Q: An arginine stands on a helix at this site, within a toxin from Candidatus Kaiserbacteria. The binder is a nanobody.

Target sequence: MRWPFTGLRIEWSEEKNLKLIRARGVSFDDVVRAIEEDQFIDLIPHWDERKYSHQKAIVVLLNGYIHVVPCVVDKEKVFFKTIFPSRKIAQKYLSNS

Starting nanobody: QVQLQESGGGLVQPGGSLRLSCAASGSTVSKYISGWYRQPPGKQREWVATILNKSKTVYADSVKGRFAISRDNAKNTVYLQMNDLKPEDTAVYYCNAYDPEGGSWGQGTQVTVSS

Folding the sequences together gives this model.
């Protein structure tokens, strides 16, 4: 899967980034590195389409597991909202074995 | 509780090939995200490859085009085919079956690439 937002700036809240590092040991910088190293898995619609129909979710491999990165995309940038591990999304890939 | 046993390591010349095996017991390996990691001499453990399913595999840049991860569900085994081996591939190779509520590491198998 190719990263579909070539040419767009990647942005995030540094306050949120610091909270993620402290709480979960992952960072938005880790997501950028994963994209650069072909660990970007998929781009999917936000799981709560009724509440967040305008958002997408990046599926990446971080620290050996599936993480989901909700994001908002416009013409100039991709804004990363948060990062969380997801067994539900992982199971979709594992069940296609 | 999944348990993992690596095998297939050894001494090989540059340009050679090896196939590592990771036999799983106690659980079905396809329930986990399986991967290979390696620890080179004097360095920290580093990621090598991950398999989600037969159509979704990802590799570290240093091994792309040379290594192939696969899984045989009937044998409950994950493999790492290593081709065109280089001295920098020398490491202890570990397999991992990961899930947030469980999972396991193998004991490791030594791969030495030397002329």
């Amino acid at each position: 899967m190719r990263w579909p937002f070539t040419g767009l700036r990647i942005e995030w809240s540094e306050e949120k980034n610091l909270k993620l590092i402290r709480a979960r040991g992952v960072s938005f910088d880790d997501v950028v590195r994963a994209i650069e190293e072909d660990q970007f898995i998929d781009l999917i619609p936000h799981w709560d389409e009724r509440k967040y129909s305008h958002q997408k979710a990046i599926v990446v491999l971080l620290n050996g597991y599936i993480h989901v990165v909700p994001c908002v995309v416009d013409k100039e940038k991709v804004f990363f909202k948060t990062i969380f591990p997801s067994r539900k999304i992982a199971q979709k890939y594992l069940s296609n074995s | 509780q999944v348990q993992l046993q690596e095998s297939g390591g050894g001494l090989v010349q540059p340009g050679g090939s090896l196939r590592l095996s990771c036999a799983a017991s106690g659980s079905t390996v396809s329930k986990y995200i399986s991967g290979w990691y390696r620890q080179p001499p004097g360095k920290q453990r580093e990621w090598v490859a991950t398999i989600l399913n037969k159509s979704k595999t990802v590799y570290a840049d240093s091994v792309k085009g040379r290594f192939a991860i696969s899984r045989d569900n009937a044998k409950n085994t994950v493999y790492l085919q290593m081709n065109d081996l280089k001295p920098e591939d020398t490491a202890v190779y570990y397999c991992n079956a990961y899930d947030p509520e469980g999972g396991s590491w193998g004991q490791g198998t030594q791969v030495t690439v030397s002329s």

How should I read what follows?

A: All structures and binding effects here are computed predictions, not experimental findings. Numbering runs sequentially along each chain, without an antibody scheme. Substitutions are always in the binder, and each variant is compared with the parent sequence, the best so far.

Q: Take arginine in place of Lys31, proline in place of Tyr32 and tyrosine in place of Ile33, all in CDR1. Lys31 and Tyr32 graze the target, while Ile33 packs against its Tyr65, Ile66 and Leu94. Help or hurt?

A: Neither, by prediction, so the parent stays. The pose shifts and Tyr33 finds no lasting contact, but Pro32 meets the target's Leu94, perhaps compensating.

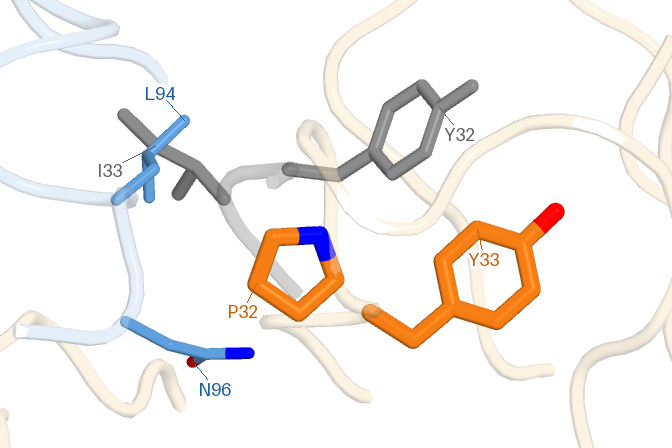
Tyr33 and Pro32 (orange) with the old side chains (gray) overlaid on the new pose, near the target's Leu94 and Asn96 (blue). Here and below, any dashes link polar atoms that lie close in one sampled model; some don't hold up in repeat predictions, and the text doesn't count them.

Q: What about isoleucine in place of Leu52 and arginine in place of Tyr98? Leu52, in CDR2, touches the target's Ile41, Ile66 and Tyr93; Tyr98, in CDR3, touches its Tyr65.

A: Predicted affinity drops. Ile52 loses the target's Ile66, and Arg98 trades its Tyr65 for Gly64. Either loss of nonpolar packing could be responsible.

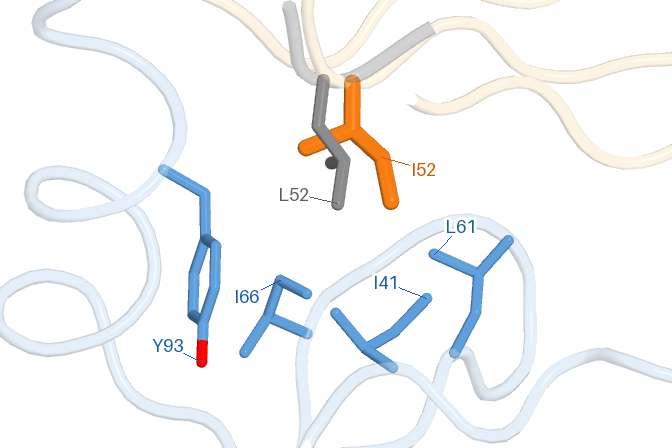
Isoleucine at 52 beside the target's Ile41, Leu61, Ile66 and Tyr93.

Q: Asp99 and Glu101 form salt bridges with the target's Arg87. How does binding shift with tyrosine in place of Asp99 and glutamine in place of Glu101?

A: Sharply downward in the model, with no reliable pose. Removing both charges opposite the arginine may be too much, or tyrosine may not fit.

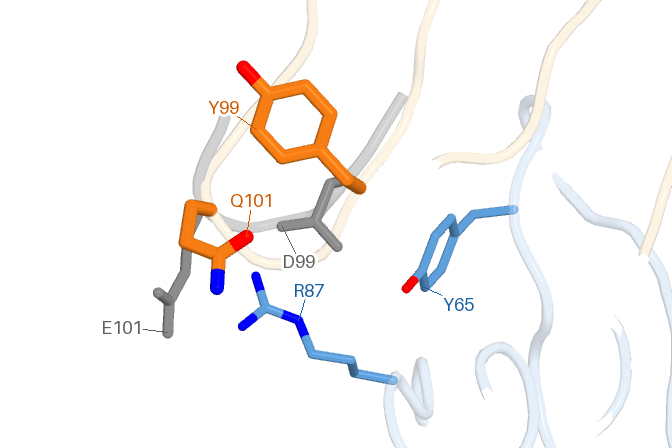
Tyr99 and Gln101 overlaid on the earlier pose, near the target's Tyr65 and Arg87.

Q: Would threonine in place of Ser30, which brushes the target's Leu94, hurt alongside lysine in place of that bridging Glu101?

A: No, likely no real effect. The pose moves and neither new residue holds a contact, so Glu101's salt bridge seems dispensable.

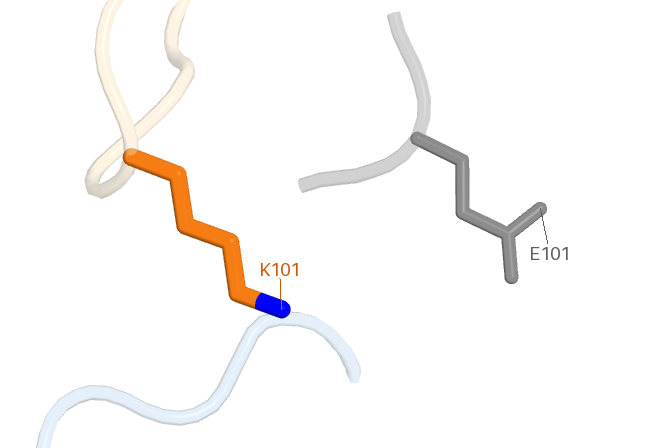
Lysine at 101, with the old binder overlaid on the new pose.

Q: Evaluate tyrosine in place of Ser30 with leucine in place of Asn53, which hydrogen-bonds to the backbone of the target's Tyr93 and touches its Asn96.

A: It probably underperforms the parent. Tyr30 hardly engages. Leu53 packs along the target's Tyr93, Ser95 and Asn96 in a shifted pose, but can bond only through its backbone, which may be the cost.

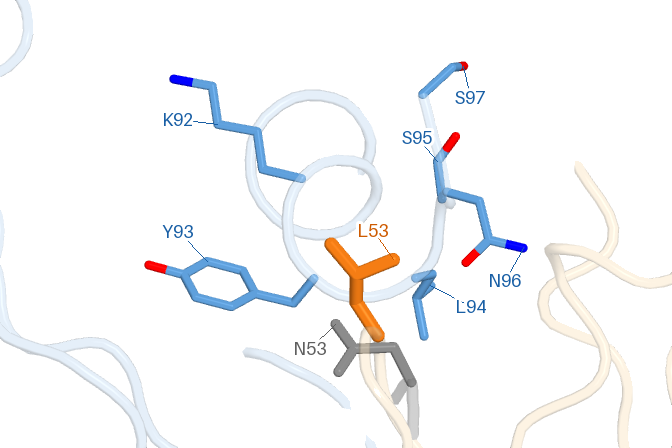
Leucine at 53 beside target residues Lys92 through Ser97.

Q: Does binding tighten with arginine in place of Tyr32, phenylalanine in place of Leu52 and histidine in place of Tyr59? Leu52 sits against the target's Ile41, Ile66 and Tyr93; the others scarcely touch.

A: No, it is predicted to be much looser, and no pose is trustworthy. Phenylalanine may crowd leucine's niche, though nothing isolates it.

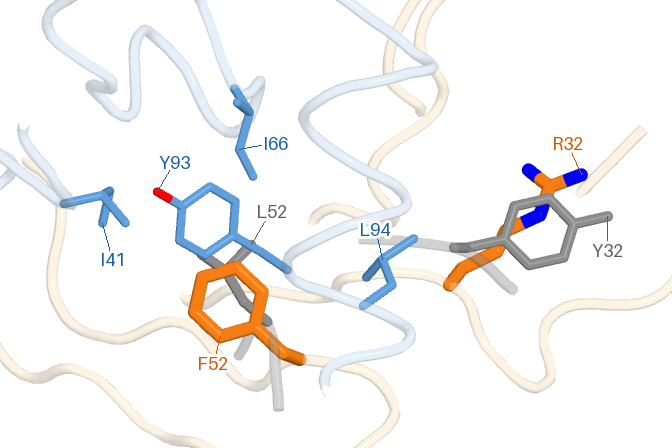
Phe52 and Arg32 with the target's Ile41, Ile66, Tyr93 and Leu94.

Q: Does lysine in place of Val58, with glutamate in place of Pro100, help or hurt? Val58 rests on the target's Ile41, Pro100 on its Tyr65.

A: It helps, by prediction, and becomes the parent sequence. Lys58 forms a salt bridge with the target's Asp38 and bonds to the backbone of Asp38 and Phe40, while its stem lies across Ile41 and Leu61. Glu100 meets the target's Arg87. Both plausibly complement local charge. The pose also shifts, bringing CDR1 to the target's Ser95.

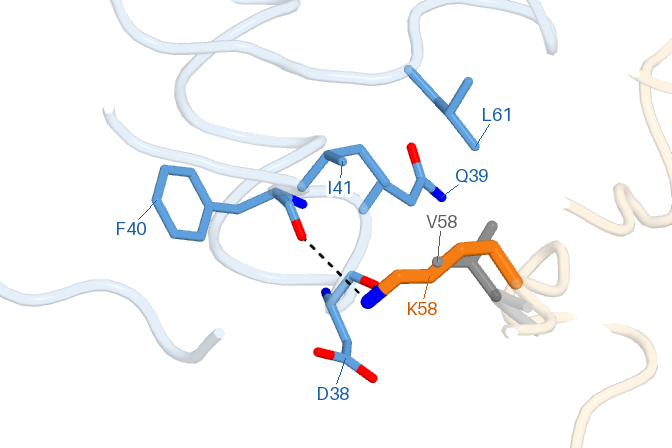
Lysine at 58 beside the target's Asp38, Gln39, Phe40, Ile41 and Leu61.

Q: Tyr98 now packs against the target's Tyr65 and bonds to its backbone at Gly64 and Ile66; Asp99 touches its Leu94. What do glutamate in place of Tyr98 and leucine in place of Asp99 do to affinity?

A: They lower it greatly in the model. Leu99 meets the target's Arg87. Glu98 still touches its Tyr65, but the backbone bonds vanish, a likely cause.

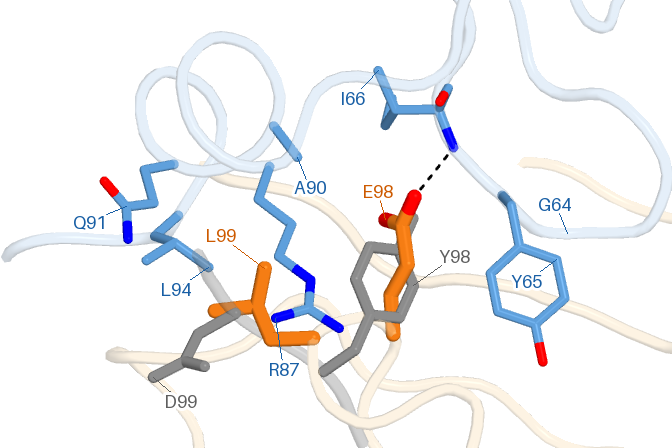
Glu98 and Leu99 near the target's Gly64, Tyr65, Ile66 and Arg87.

Q: How does binding shift with glutamine in place of Ser30 and tryptophan in place of Asn53? Ser30 bonds to the target's Ser95, Asn53 to its Lys92 and Tyr93.

A: Steeply downward, as computed. Trp53 keeps the target's Tyr93 but loses the Lys92 bond, and CDR1 lets go of Ser95. The bulkier side chains may not suit this backbone-rich stretch.

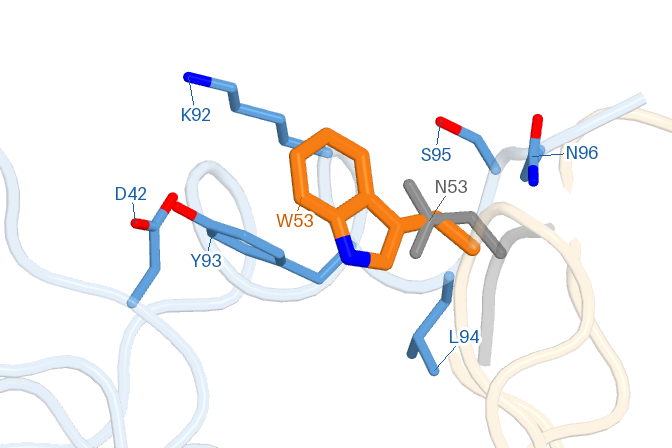
Tryptophan at 53 near the target's Asp42 and Lys92 through Asn96.

Q: Neither Lys54 nor Gly103 has a steady contact. Would glutamate in place of Lys54 and aspartate in place of Gly103 hurt?

A: No, they should help, and both carry forward. Asp103 hydrogen-bonds to the target's Tyr65 and forms a salt bridge with its Arg87, although CDR1's bonds to Ser95 go. Glu54 merely grazes the target's Ser97, so Asp103 looks the likelier contributor.

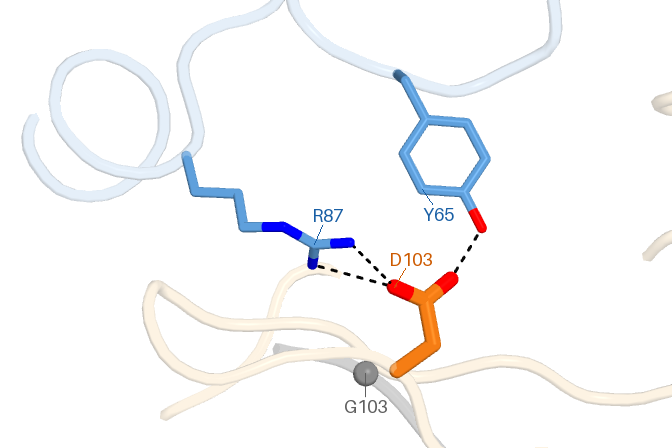
Aspartate at 103 with the target's Tyr65 and Arg87.

Q: Evaluate methionine in place of Ile33, isoleucine in place of Lys58 and tryptophan in place of Gly102. These now contact the target's Ala90 and Leu94, its Asp38 loop, and its Arg87, respectively.

A: It probably falls far below the parent. Met33 swaps the target's Leu94 for Ile66, and Trp102 keeps the backbone bond to its Arg87. Ile58 retains packing but loses the salt bridge and hydrogen bonds, suggesting that nonpolar contact alone is insufficient there.

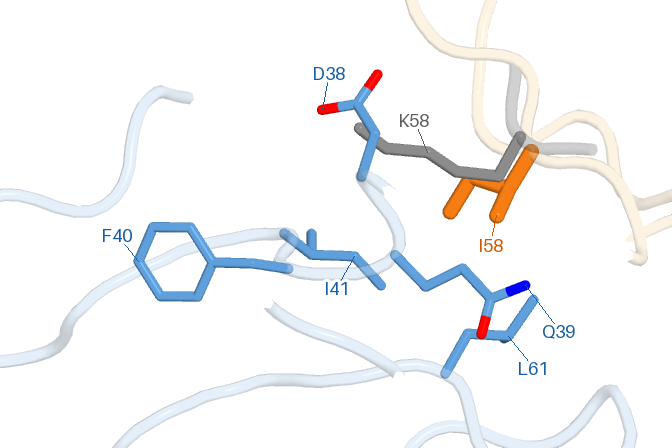
Isoleucine at 58 beside the target's Asp38, Gln39, Phe40, Ile41 and Leu61.

Q: Is binding tighter with valine in place of the peripheral Glu54, histidine in place of Tyr98 and glutamate in place of Asp103? The latter positions both engage the target's Tyr65.

A: No, it is expected to be looser. Val54 makes no stable contact. His98 loses the bonds to the target's Gly64 and Ile66, probably for lack of reach. Glu103 still bonds to the target's Tyr65 but misses its Arg87.

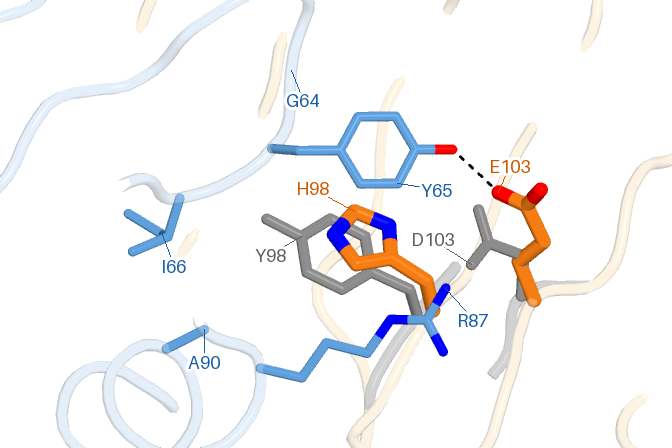
His98 and Glu103 near the target's Gly64, Tyr65, Ile66, Arg87 and Ala90.

Q: Consider aspartate in place of Asn53, leucine in place of Glu54 and alanine in place of Gly102. Asn53 bonds to the target's Tyr93, Glu54 skims its Ser97, and Gly102 bonds to its Arg87. Help or hurt?

A: They hurt, by prediction. Ala102 keeps its bond and Leu54 stays marginal. Asp53 touches the target's Ser95 but loses Tyr93, perhaps because a carboxylate cannot donate a hydrogen bond to a backbone carbonyl.

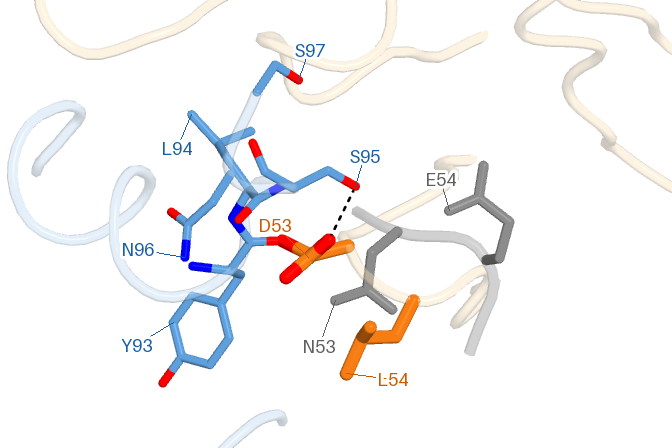
Asp53 and Leu54 beside target residues Tyr93 through Ser97.

Q: What happens to affinity with glutamate in place of Ile33 and asparagine in place of Asp99? Ile33 packs against the target's Ala90 and Leu94; Asp99 has a backbone bond with its Arg87.

A: It falls steeply in the model. Both new residues make only glancing contact, and the binder's Tyr98 loses its bonds to the target backbone. A charge in this nonpolar patch is the likely trouble.

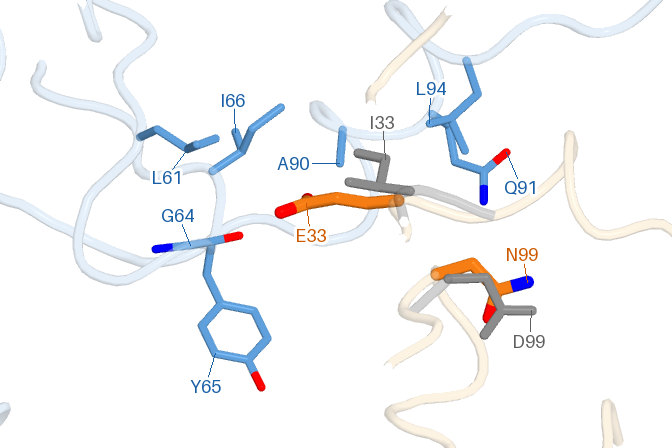
Glu33 and Asn99 near the target's Leu61, Tyr65, Ile66, Ala90 and Leu94.

Q: How does binding shift with arginine in place of Lys31, which grazes the target's Leu94, and arginine in place of Tyr98, bonded to its Gly64 and Ile66?

A: Far downward, as modelled. Arg31 stays marginal, while Arg98 touches the target's Tyr65 without those bonds. Arg31 appeared earlier in a neutral variant, so suspicion falls on losing the tyrosine.

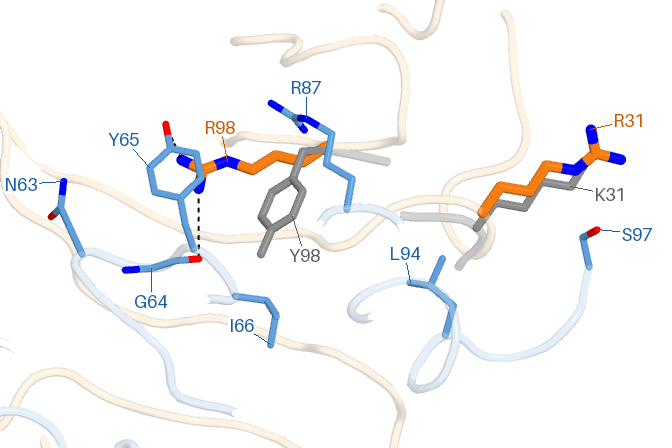
Arg98 and Arg31 near the target's Gly64, Tyr65, Ile66, Arg87 and Leu94.

Q: Would leucine in place of Lys56, asparagine in place of Asp99 and aspartate in place of Gly102 hurt? Lys56 brushes the target's Met1 and Ile41; the others have backbone bonds with its Arg87.

A: No, they should help, and all are kept. Leu56 packs against the target's Tyr93, both bonds to its Arg87 persist, and Glu100 gains a backbone bond with its Gln91. The added packing may help, while Asp102 may replace the charge lost at 99.

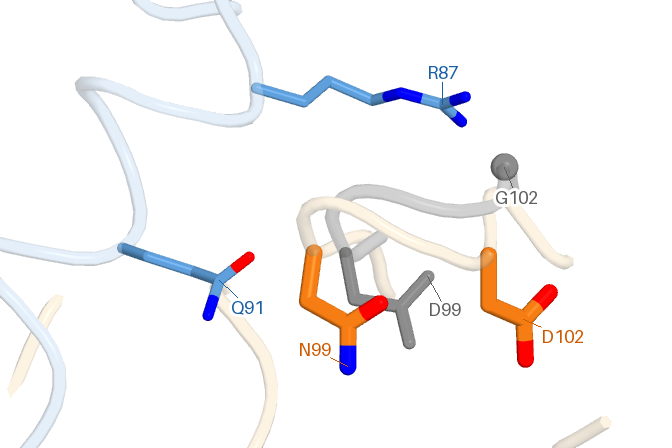
Asn99 and Asp102 with the target's Arg87 and Gln91.

Q: Which design is best overall?

A: That one, predicted to be far better than the start, with a confidently modelled interface. It carries Glu54, Leu56, Lys58, Asn99, Glu100, Asp102 and Asp103.

Final sequence: QVQLQESGGGLVQPGGSLRLSCAASGSTVSKYISGWYRQPPGKQREWVATILNESLTKYADSVKGRFAISRDNAKNTVYLQMNDLKPEDTAVYYCNAYNEEDDSWGQGTQVTVSS

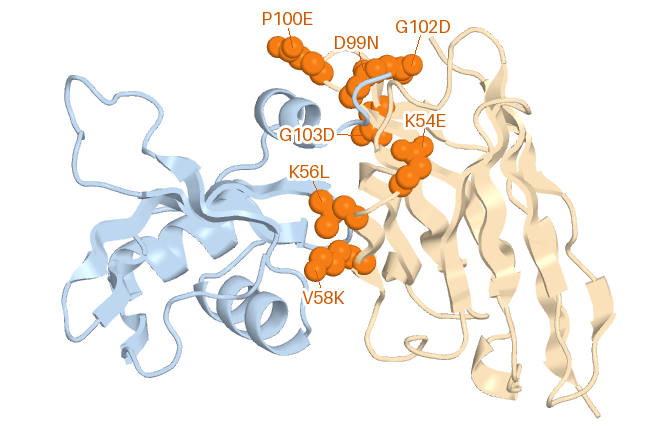
The final complex, target pale blue and binder pale orange, with changed side chains as orange spheres.

Q: What does this target want from a binder?

A: The predictions favor tyrosine at 98, bonding to the target's backbone around Tyr65; lysine at 58, facing its Asp38; and asparagine at 53, bonding to its Tyr93. They favor leucines at 52 and 56 against that tyrosine, isoleucine at 33 on the target's Ala90 and Leu94, and an acidic CDR3, including Asp103, toward its Tyr65 and Arg87.

They argue against replacing Tyr98, Asn53 or Leu52, making 58 purely nonpolar, or putting a charge at 33. Because substitutions always came in groups, each single-position preference remains an inference.